# Substitutions in a nanobody designed against a nuclease

Target nuclease: MTEAKYQSELIKKLRLLFPDCVILKNDPGYLQGVPDLVIFNGDRYAFLEVKASETSPTRPNQVYYVELFNKMSFADFIHPSNEEEVLSALRRALCGI

Starting nanobody, numbered sequentially rather than by an antibody scheme: QVQLVESGGGSVQAGGSLRLSCAASGQTSSISAMGWFRQAPGKEREGVAALRIKYGSTYYADSVKGRFTVSLDNAKNTVYLQMNSLKPEDTALYYCAALLTFGGRLLNPGDYDYWGQGTQVTVSA

This is the structural model for those sequences.
């Protein structure tokens, strides 16, 4: 599955999990390495960097921004093999549980 | 799916040292980071030290930086907390925890997925 196809399917799943959420795709041209997605759910937010697989490379500036945003809320790399764990953590962050 | 067992707690006088161990078993390949937390009576559980498994990077609370060292023995799936120059305020129940995601605040107990039962550390004046 391509990264773009996985991202599309993931966005559909996120809308089902968080029916009132707003999902924005970040512009990579402005801040290189910023996570692909920001998800707002009420007054809460989180970031996801989408990868096609566990072995997909992570760039140093992607790691920098994911770590930076984890100081503010939740941010992670997400791929099919860790999706269950990441979505569980995302639910805690976006729903306050 | 992950079990954590702490050991090495005990009583020491101020200025002494202790080494805590946390043996992980089960689906240990799923662990992204390991953390040490502590809870003193009447206080909230707080982060002490953490280590990212993949990168080996370490993180410490300001109150223990320079005195405590977290390390990993991958072959034994065991994380250690070397505690030097212990102070009475270090007295607490110490917990090992495992985080399954890269995301999360490494010293925030609310972000961790699996917990040990804890080992008591008592530092007398």
């Amino acid at each position: 599955m391509t990264e773009a196809k996985y991202q599309s399917e993931l966005i559909k799943k996120l809308r089902l999990l968080f029916p009132d959420c707003v999902i924005l795709k970040n512009d990579p041209g402005y801040l290189q390495g910023v996570p692909d997605l920001v998800i707002f759910n009420g007054d809460r937010y989180a970031f996801l960097e989408v990868k096609a697989s566990e072995t997909s490379p992570t760039r140093p500036n992607q790691v920098y921004y994911v770590e930076l945003f984890n100081k503010m809320s939740f941010a992670d790399f997400i791929h099919p093999s860790n999706e269950e764990e990441v979505l569980s953590a995302l639910r805690r962050a976006l729903c306050g549980i | 799916q992950v079990q954590l067992v702490e050991s090495g707690g005990g009583s020491v006088q101020a200025g002494g040292s202790l080494r805590l161990s946390c043996a992980a078993s089960g689906q240990t390949s799923s662990i992204s980071a390991m953390g040490w937390f502590r809870q003193a009576p009447g206080k909230e559980r707080e982060g002490v030290a953490a280590l990212r498994i993949k990168y080996g990077s370490t993180y410490y609370a300001d109150s223990v930086k320079g005195r405590f060292t977290v390390s990993l023995d991958n072959a034994k799936n065991t994380v250690y907390l070397q505690m030097n120059s212990l102070k009475p305020e270090d007295t607490a129940l110490y917990y090992c925890a495992a985080l399954l995601t890269f995301g999360g605040r490494l010293l925030n107990p609310g972000d961790y997925d699996y917990w040990g039962q804890g080992t008591q550390v008592t530092v007398s004046a």

All structures and binding outcomes described here were predicted by computation, and none was measured in an assay.

## 1. Y55F/R105W/D111Y

Y55F/R105W/D111Y scored below the starting design, which remained the parent. In that parent, Arg105 in CDR3 hydrogen-bonded to the backbone of target Lys71, while Tyr55 in CDR2 and Asp111 in CDR3 only grazed the target. The variant could not be placed reliably, so contacts did not explain the decline.

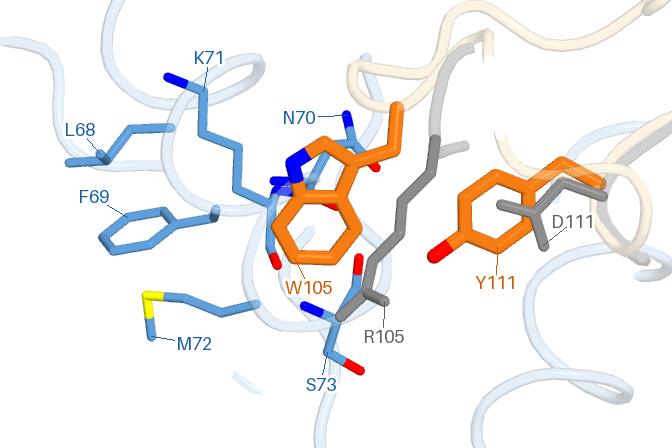
R105W and D111Y overlaid on the parent's pose near target Asn70 and Lys71, with old side chains gray, new ones orange and target residues blue. The close-ups each come from a single predicted structure, whose polar contacts are dashed; a bond that most other predictions lack is treated as absent in the text.

## 2. Y55R/F102I/G104N/R105E

Y55R/F102I/G104N/R105E was predicted to diminish binding sharply. The parent's Phe102 lay against target Val66, Glu67 and Phe77, and its Gly104 backbone hydrogen-bonded to target Asn70. No dependable pose emerged for the variant. Losing the aromatic ring or crowding the glycine site may have been responsible, but neither was tested alone.

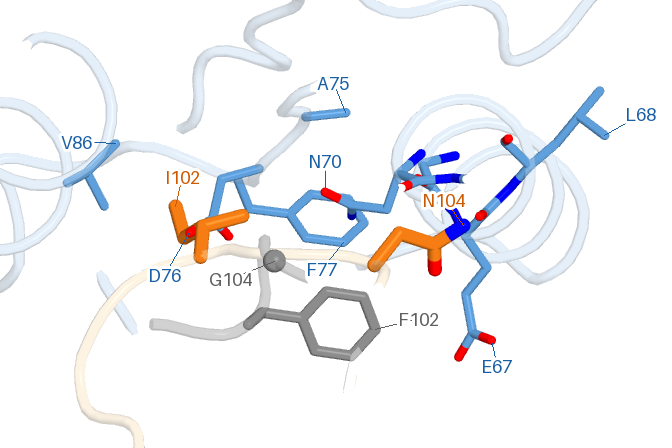
F102I and G104N overlaid on the parent's pose near target Val66, Glu67, Asn70 and Phe77.

## 3. S32K/F102Y

S32K/F102Y outperformed the parent in silico and was carried forward. Binder Tyr102 kept the phenylalanine's packing and its backbone hydrogen bond to target Asp76, and added a hydrogen bond to target Glu67. A hydroxyl plausibly suited a ring lying beside a carboxylate. Position 32 in CDR1 made no lasting contact before or after, although an indirect contribution could not be excluded.

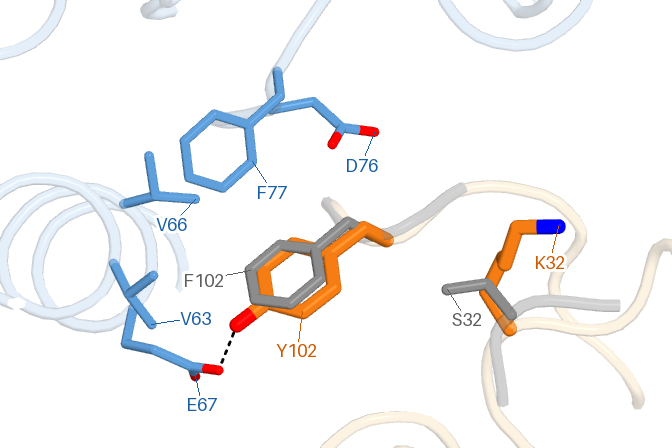
F102Y and S32K, shown with target Val66, Glu67, Asp76 and Phe77.

## 4. L99S/L100F/G103N/G110D

L99S/L100F/G103N/G110D came out far behind in the prediction and gave no trustworthy pose. In the parent, the Gly103 backbone hydrogen-bonded to target Asp76, whereas the other substituted residues touched the target lightly or not at all. A side chain at 103 may have obstructed the loop's approach to the target strand.

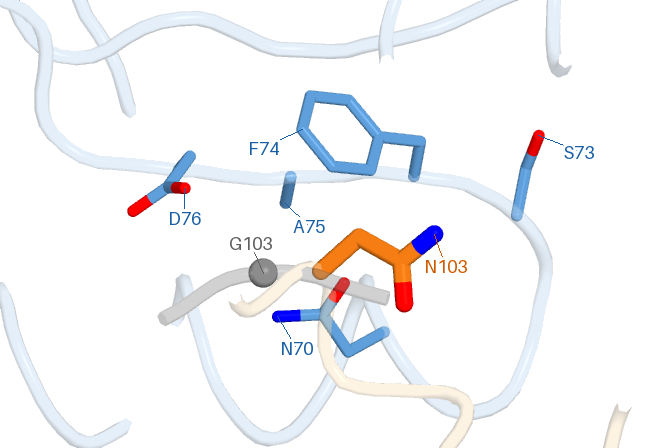
G103N overlaid on the parent's pose near target Phe74, Ala75 and Asp76.

## 5. Y55F/R105W/G110N/D111Y

Y55F/R105W/G110N/D111Y was predicted to boost binding and became the parent. Binder residues 110 and 111 had only brushed target Arg92; both now formed backbone hydrogen bonds with it, and Tyr111 rested against target Phe74 and Ala93, a nonpolar surface likely to favor a ring over aspartate. Binder Phe55 lost the tyrosine's contact with target Val63, and Trp105 was peripheral.

Three of these substitutions had scored poorly in variant 1, suggesting that their value depended on G110N, on S32K/F102Y, or on both.

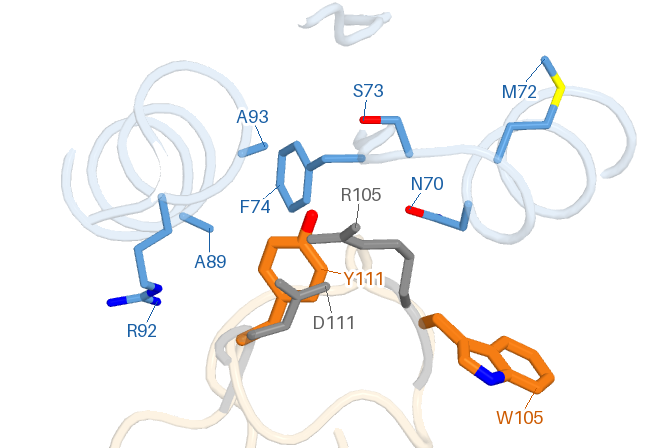
D111Y and R105W, shown with target Asn70, Phe74, Arg92 and Ala93.

## 6. Y59H/L100N

Y59H/L100N scored far below the parent, and its placement was uncertain. Binder Leu100 had packed against target Glu85, while Tyr59 had only skimmed target Glu67. The polar asparagine may have been a poor replacement for leucine against the aliphatic part of the glutamate.

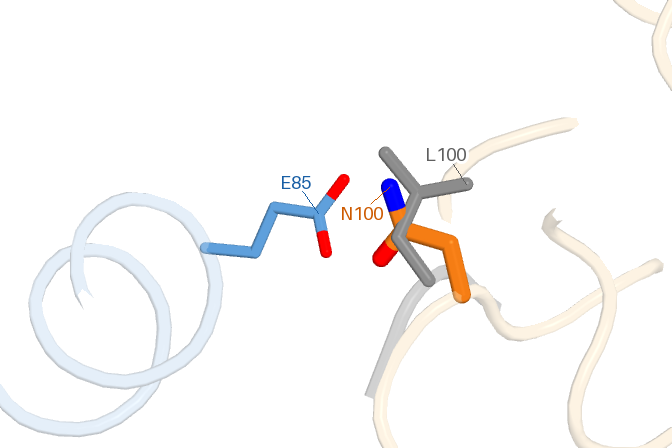
L100N, shown with target Glu85.

## 7. I31T/R52H/L100N

I31T/R52H/L100N underperformed in silico. The salt bridge from binder Arg52 to target Glu67 gave way to a hydrogen bond and packing from His52. Binder Phe55 and Ser57 gained contacts, but Tyr102 lost those with target Val66 and Glu67, and Asn100 scarcely reached target Glu85. The gains apparently did not cover the losses. Binder residue 31 stayed out of steady contact.

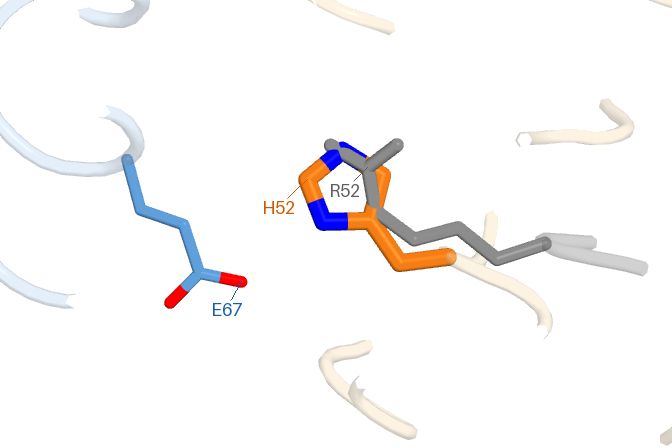
R52H, shown with target Glu67.

## 8. R52H/L100N

R52H/L100N was expected to hurt binding substantially. As in variant 7, the binder gave up its salt bridge to target Glu67, its packing at position 100 and part of the Tyr102 interface. The deficit was larger without I31T, a difference that direct contacts at position 31 did not explain.

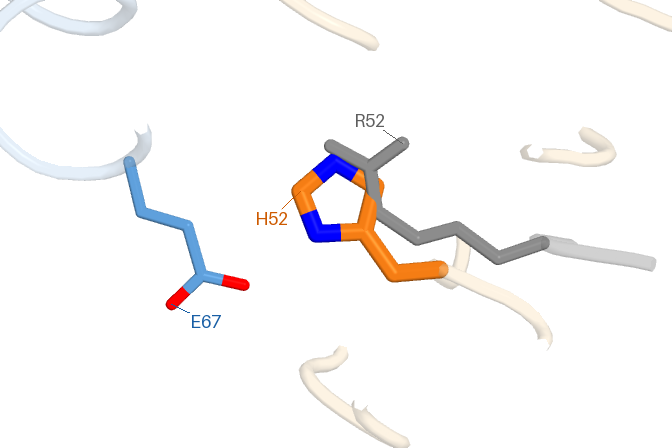
R52H beside target Glu67.

## 9. R52H/Y59H

R52H/Y59H came out behind in the prediction. Binder His52 and Ser57 hydrogen-bonded to target Glu67, Tyr102 again disengaged from it, and His59 lightly touched target Lys71. Because binder Leu100 was retained, the decline suggested that the CDR2 substitutions carried a cost of their own in this parent, possibly through the lost salt bridge.

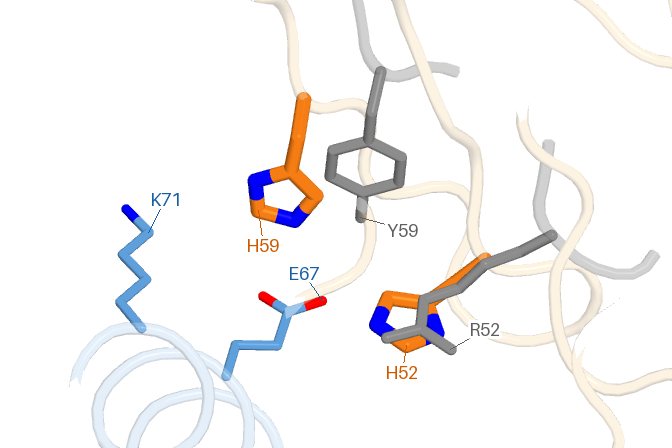
R52H and Y59H, shown with target Glu67 and Lys71.

## 10. R52N/G104S

R52N/G104S underperformed by a wide margin in silico, with no well-defined pose. It altered both the arginine paired with target Glu67 and the glycine bonded to target Asn70. Asparagine may have been too short to reach the glutamate, or even serine too large for position 104.

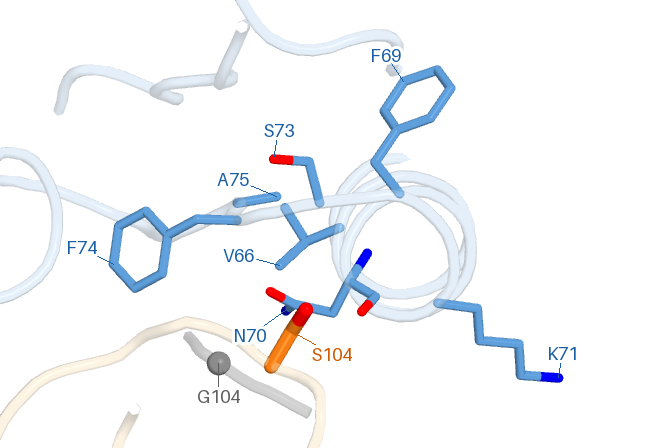
G104S overlaid on the parent's pose near target Asn70 and Lys71.

## 11. Y102N/Y111V

Y102N/Y111V was predicted to diminish binding greatly. In the parent, Tyr102 covered target Val66, Glu67 and Phe77, and Tyr111 covered target Phe74 and Ala93. The variant had no reliable pose, but its smaller side chains probably could not replace the broad surfaces of the rings.

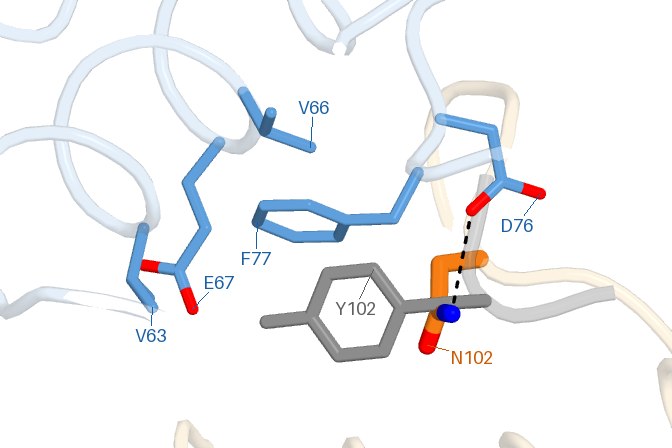
Y102N, shown with target Val66, Glu67 and Phe77.

## 12. R52H/Y59H/L99R

R52H/Y59H/L99R scored far above the parent and replaced it. Binder His52 and Ser57 hydrogen-bonded to target Glu67 in place of Arg52 and Tyr102, and Phe55 settled against target Val63 and Phe77. Similar rearrangements had accompanied the declines in variants 7 to 9, so they could not account for the gain.

The only difference from variant 9 was L99R, which isolated it as decisive in this background. Neither Leu99 nor Arg99 made a steady target contact, so the effect may have been indirect, perhaps through the conformation of CDR3.

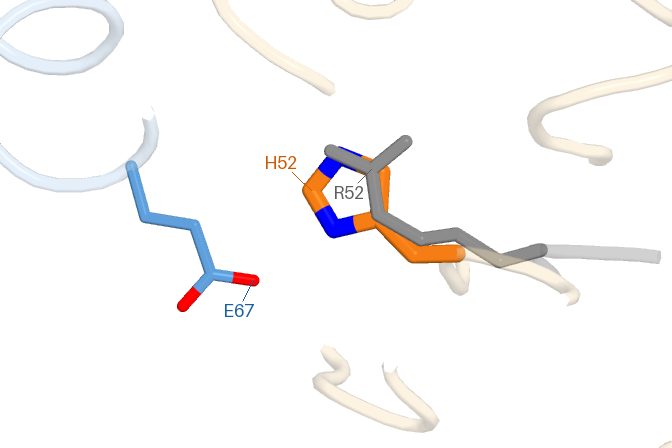
R52H next to target Glu67.

## 13. S57T/T101Y/Y102R

S57T/T101Y/Y102R fell far behind the new parent in the prediction. Binder Thr57 kept the hydrogen bond to target Glu67, and Arg102 still contacted target Asp76 and Phe77, but no longer Asn70. Binder Tyr101 exchanged target Val86 for Phe74 and Ala89, while His52 lost its hold on target Glu67. The larger side chains may have shifted the loops out of register.

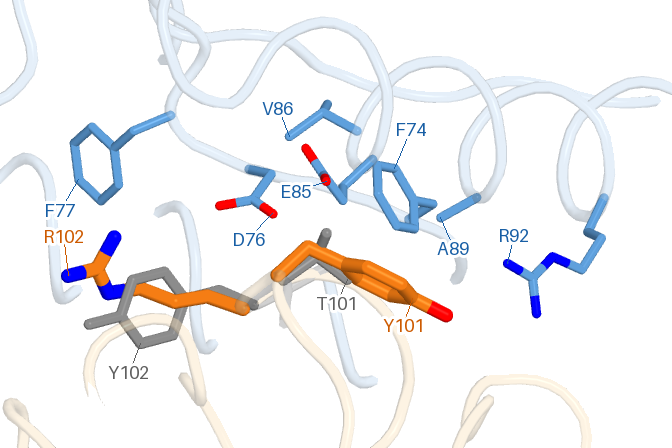
T101Y and Y102R, shown with target Phe74, Asp76, Phe77 and Glu85.

## 14. F55L/T101N/Y102V/G103W

F55L/T101N/Y102V/G103W scored far below the parent and could not be positioned with confidence. Binder residues 101 to 103 had lain across target Asp76, Phe77, Glu85 and Val86, with Phe55 also against Phe77. Removing aromatic rings while putting tryptophan in a glycine site probably spoiled this fit.

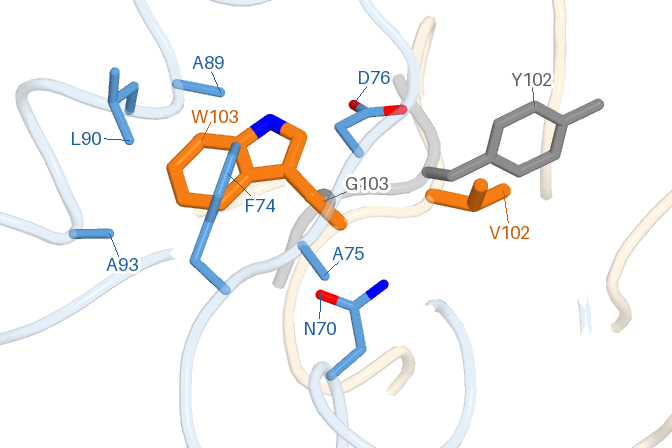
G103W and Y102V overlaid on the parent's pose near target Phe74, Asp76 and Ala89.

## 15. G104E/N110L

G104E/N110L was expected to hurt binding severely and yielded no credible pose. Binder Gly104 had bonded to target Asn70, and Asn110 to target Arg92 and the Ile97 backbone. Glutamate may have crowded the helix carrying Asn70, and leucine lacked the amide needed for a side-chain hydrogen bond.

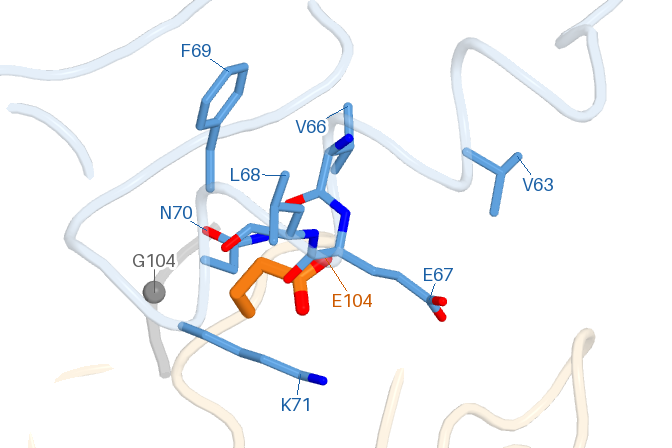
G104E overlaid on the parent's pose near target Val66, Glu67 and Asn70.

## 16. W105L/Y111E

W105L/Y111E strongly underperformed in silico. Binder Leu105 still packed against target Lys71 but lacked the main-chain hydrogen bond from Trp105 to target Asn70. Binder Glu111 lost the tyrosine's packing against target Phe74 and Ala89, and neighboring Asn110 lost its bond to target Arg92. A carboxylate appeared ill suited to this nonpolar patch, despite the nearby arginine.

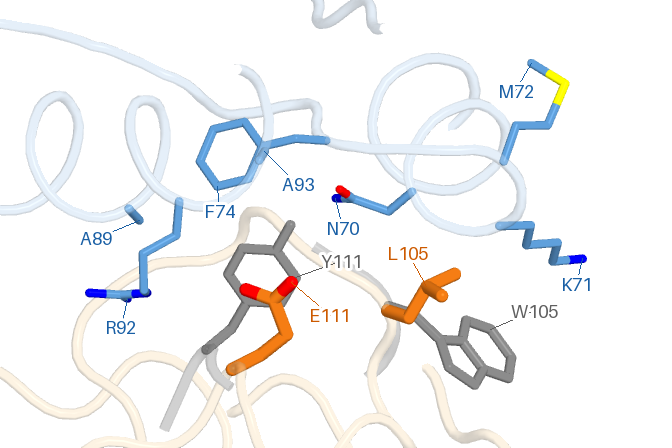
W105L and Y111E, shown with target Asn70, Lys71, Phe74 and Arg92.

## 17. K54I/F55L/S57G/Y102F

K54I/F55L/S57G/Y102F was predicted to diminish binding markedly. CDR2 largely disengaged: Ile54 made no steady contact, Leu55 only grazed the target, and neither Gly57 nor His52 bonded to target Glu67. Binder Phe102 retained target Asp76 and Phe77 but lost Asn70. The CDR2 losses offered a plausible cause, though Y102F was not isolated.

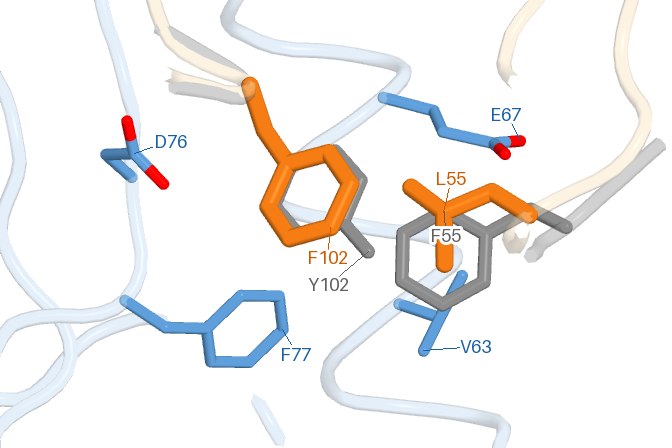
Y102F and F55L, shown with target Val63, Glu67, Asp76 and Phe77.

## 18. H52R/H59Y/W105R/Y111D

H52R/H59Y/W105R/Y111D, which restored four starting residues, came out far behind in the prediction. Binder Arg52 regained its salt bridge to target Glu67, and Tyr102 its hydrogen bond. However, Asp111 left target Phe74 and Ala89, Asn110 lost target Arg92, and Arg105 traded target Asn70 and Lys71 for the Met72 backbone. Retaining binder Arg99 evidently did not offset these reversions.

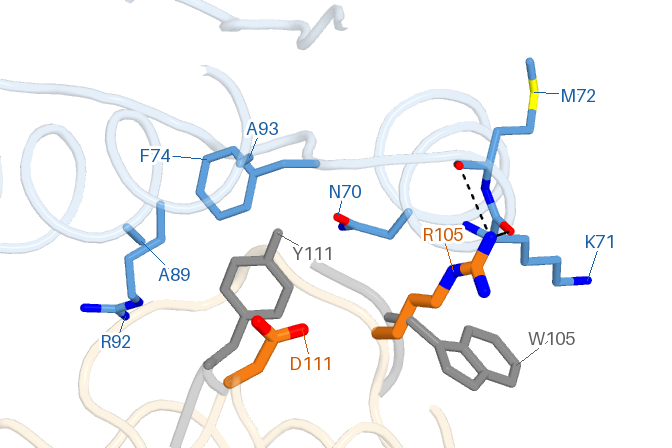
W105R and Y111D, shown with target Lys71, Met72, Phe74 and Arg92.

## 19. G103E/G104R/Y111R/D113N

G103E/G104R/Y111R/D113N scored far below the parent, with no convincing pose. It replaced the glycines bonded to target Asp76 and Asn70, the ring against target Phe74, and the aspartate that formed a salt bridge with target Arg92. Any of these could have contributed.

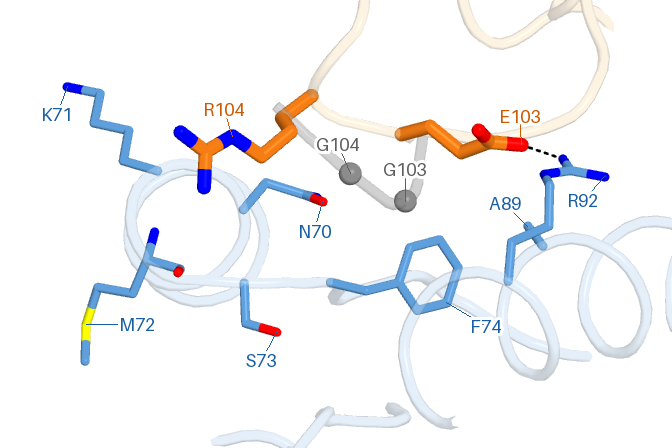
G103E and G104R, shown with target Asn70, Lys71 and Phe74.

## Final design and target preferences

Variant 12 was the best design overall and scored far above the start, with a moderately confident predicted interface. It carried S32K/R52H/Y55F/Y59H/L99R/F102Y/R105W/G110N/D111Y.

Final sequence: QVQLVESGGGSVQAGGSLRLSCAASGQTSSIKAMGWFRQAPGKEREGVAALHIKFGSTHYADSVKGRFTVSLDNAKNTVYLQMNSLKPEDTALYYCAARLTYGGWLLNPNYYDYWGQGTQVTVSA

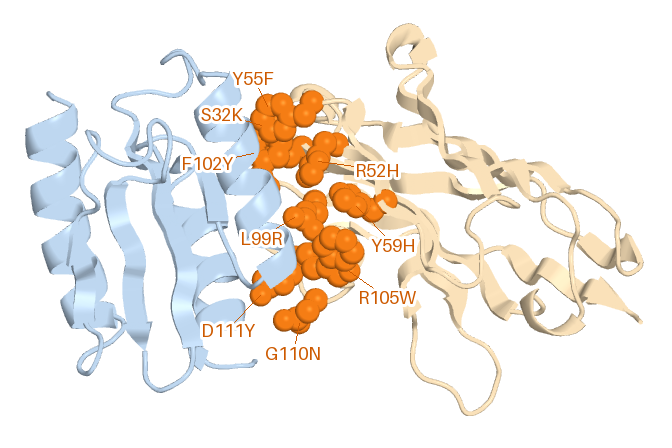
The final complex, with the target pale blue, the binder pale orange and side chains that differ from the start as orange spheres.

The predictions favored a CDR3 whose backbone hydrogen-bonded to target Asn70 and Asp76, with glycine at binder positions 103 and 104. Around these, they favored aromatic binder residues: Tyr102 against target Phe77, Trp105 against Lys71, and Tyr111 against Phe74 and Ala89. Binder Leu100 and Thr101 supplied packing at target Glu85, while polar Asn110 and acidic Asp113 engaged target Arg92.

In CDR2, the favored arrangement placed Phe55 against target Val63 and Phe77, with hydrogen-bonding His52 and Ser57 at target Glu67. His52 came out ahead only alongside His59 and Arg99, the latter outside the contact surface.

The predictions disfavored variants that added side chains at 103 or 104, removed the ring at 102 or 111, put asparagine at 100, or detached CDR2 from target Glu67. These substitutions always came with others, so their individual costs remained inferences.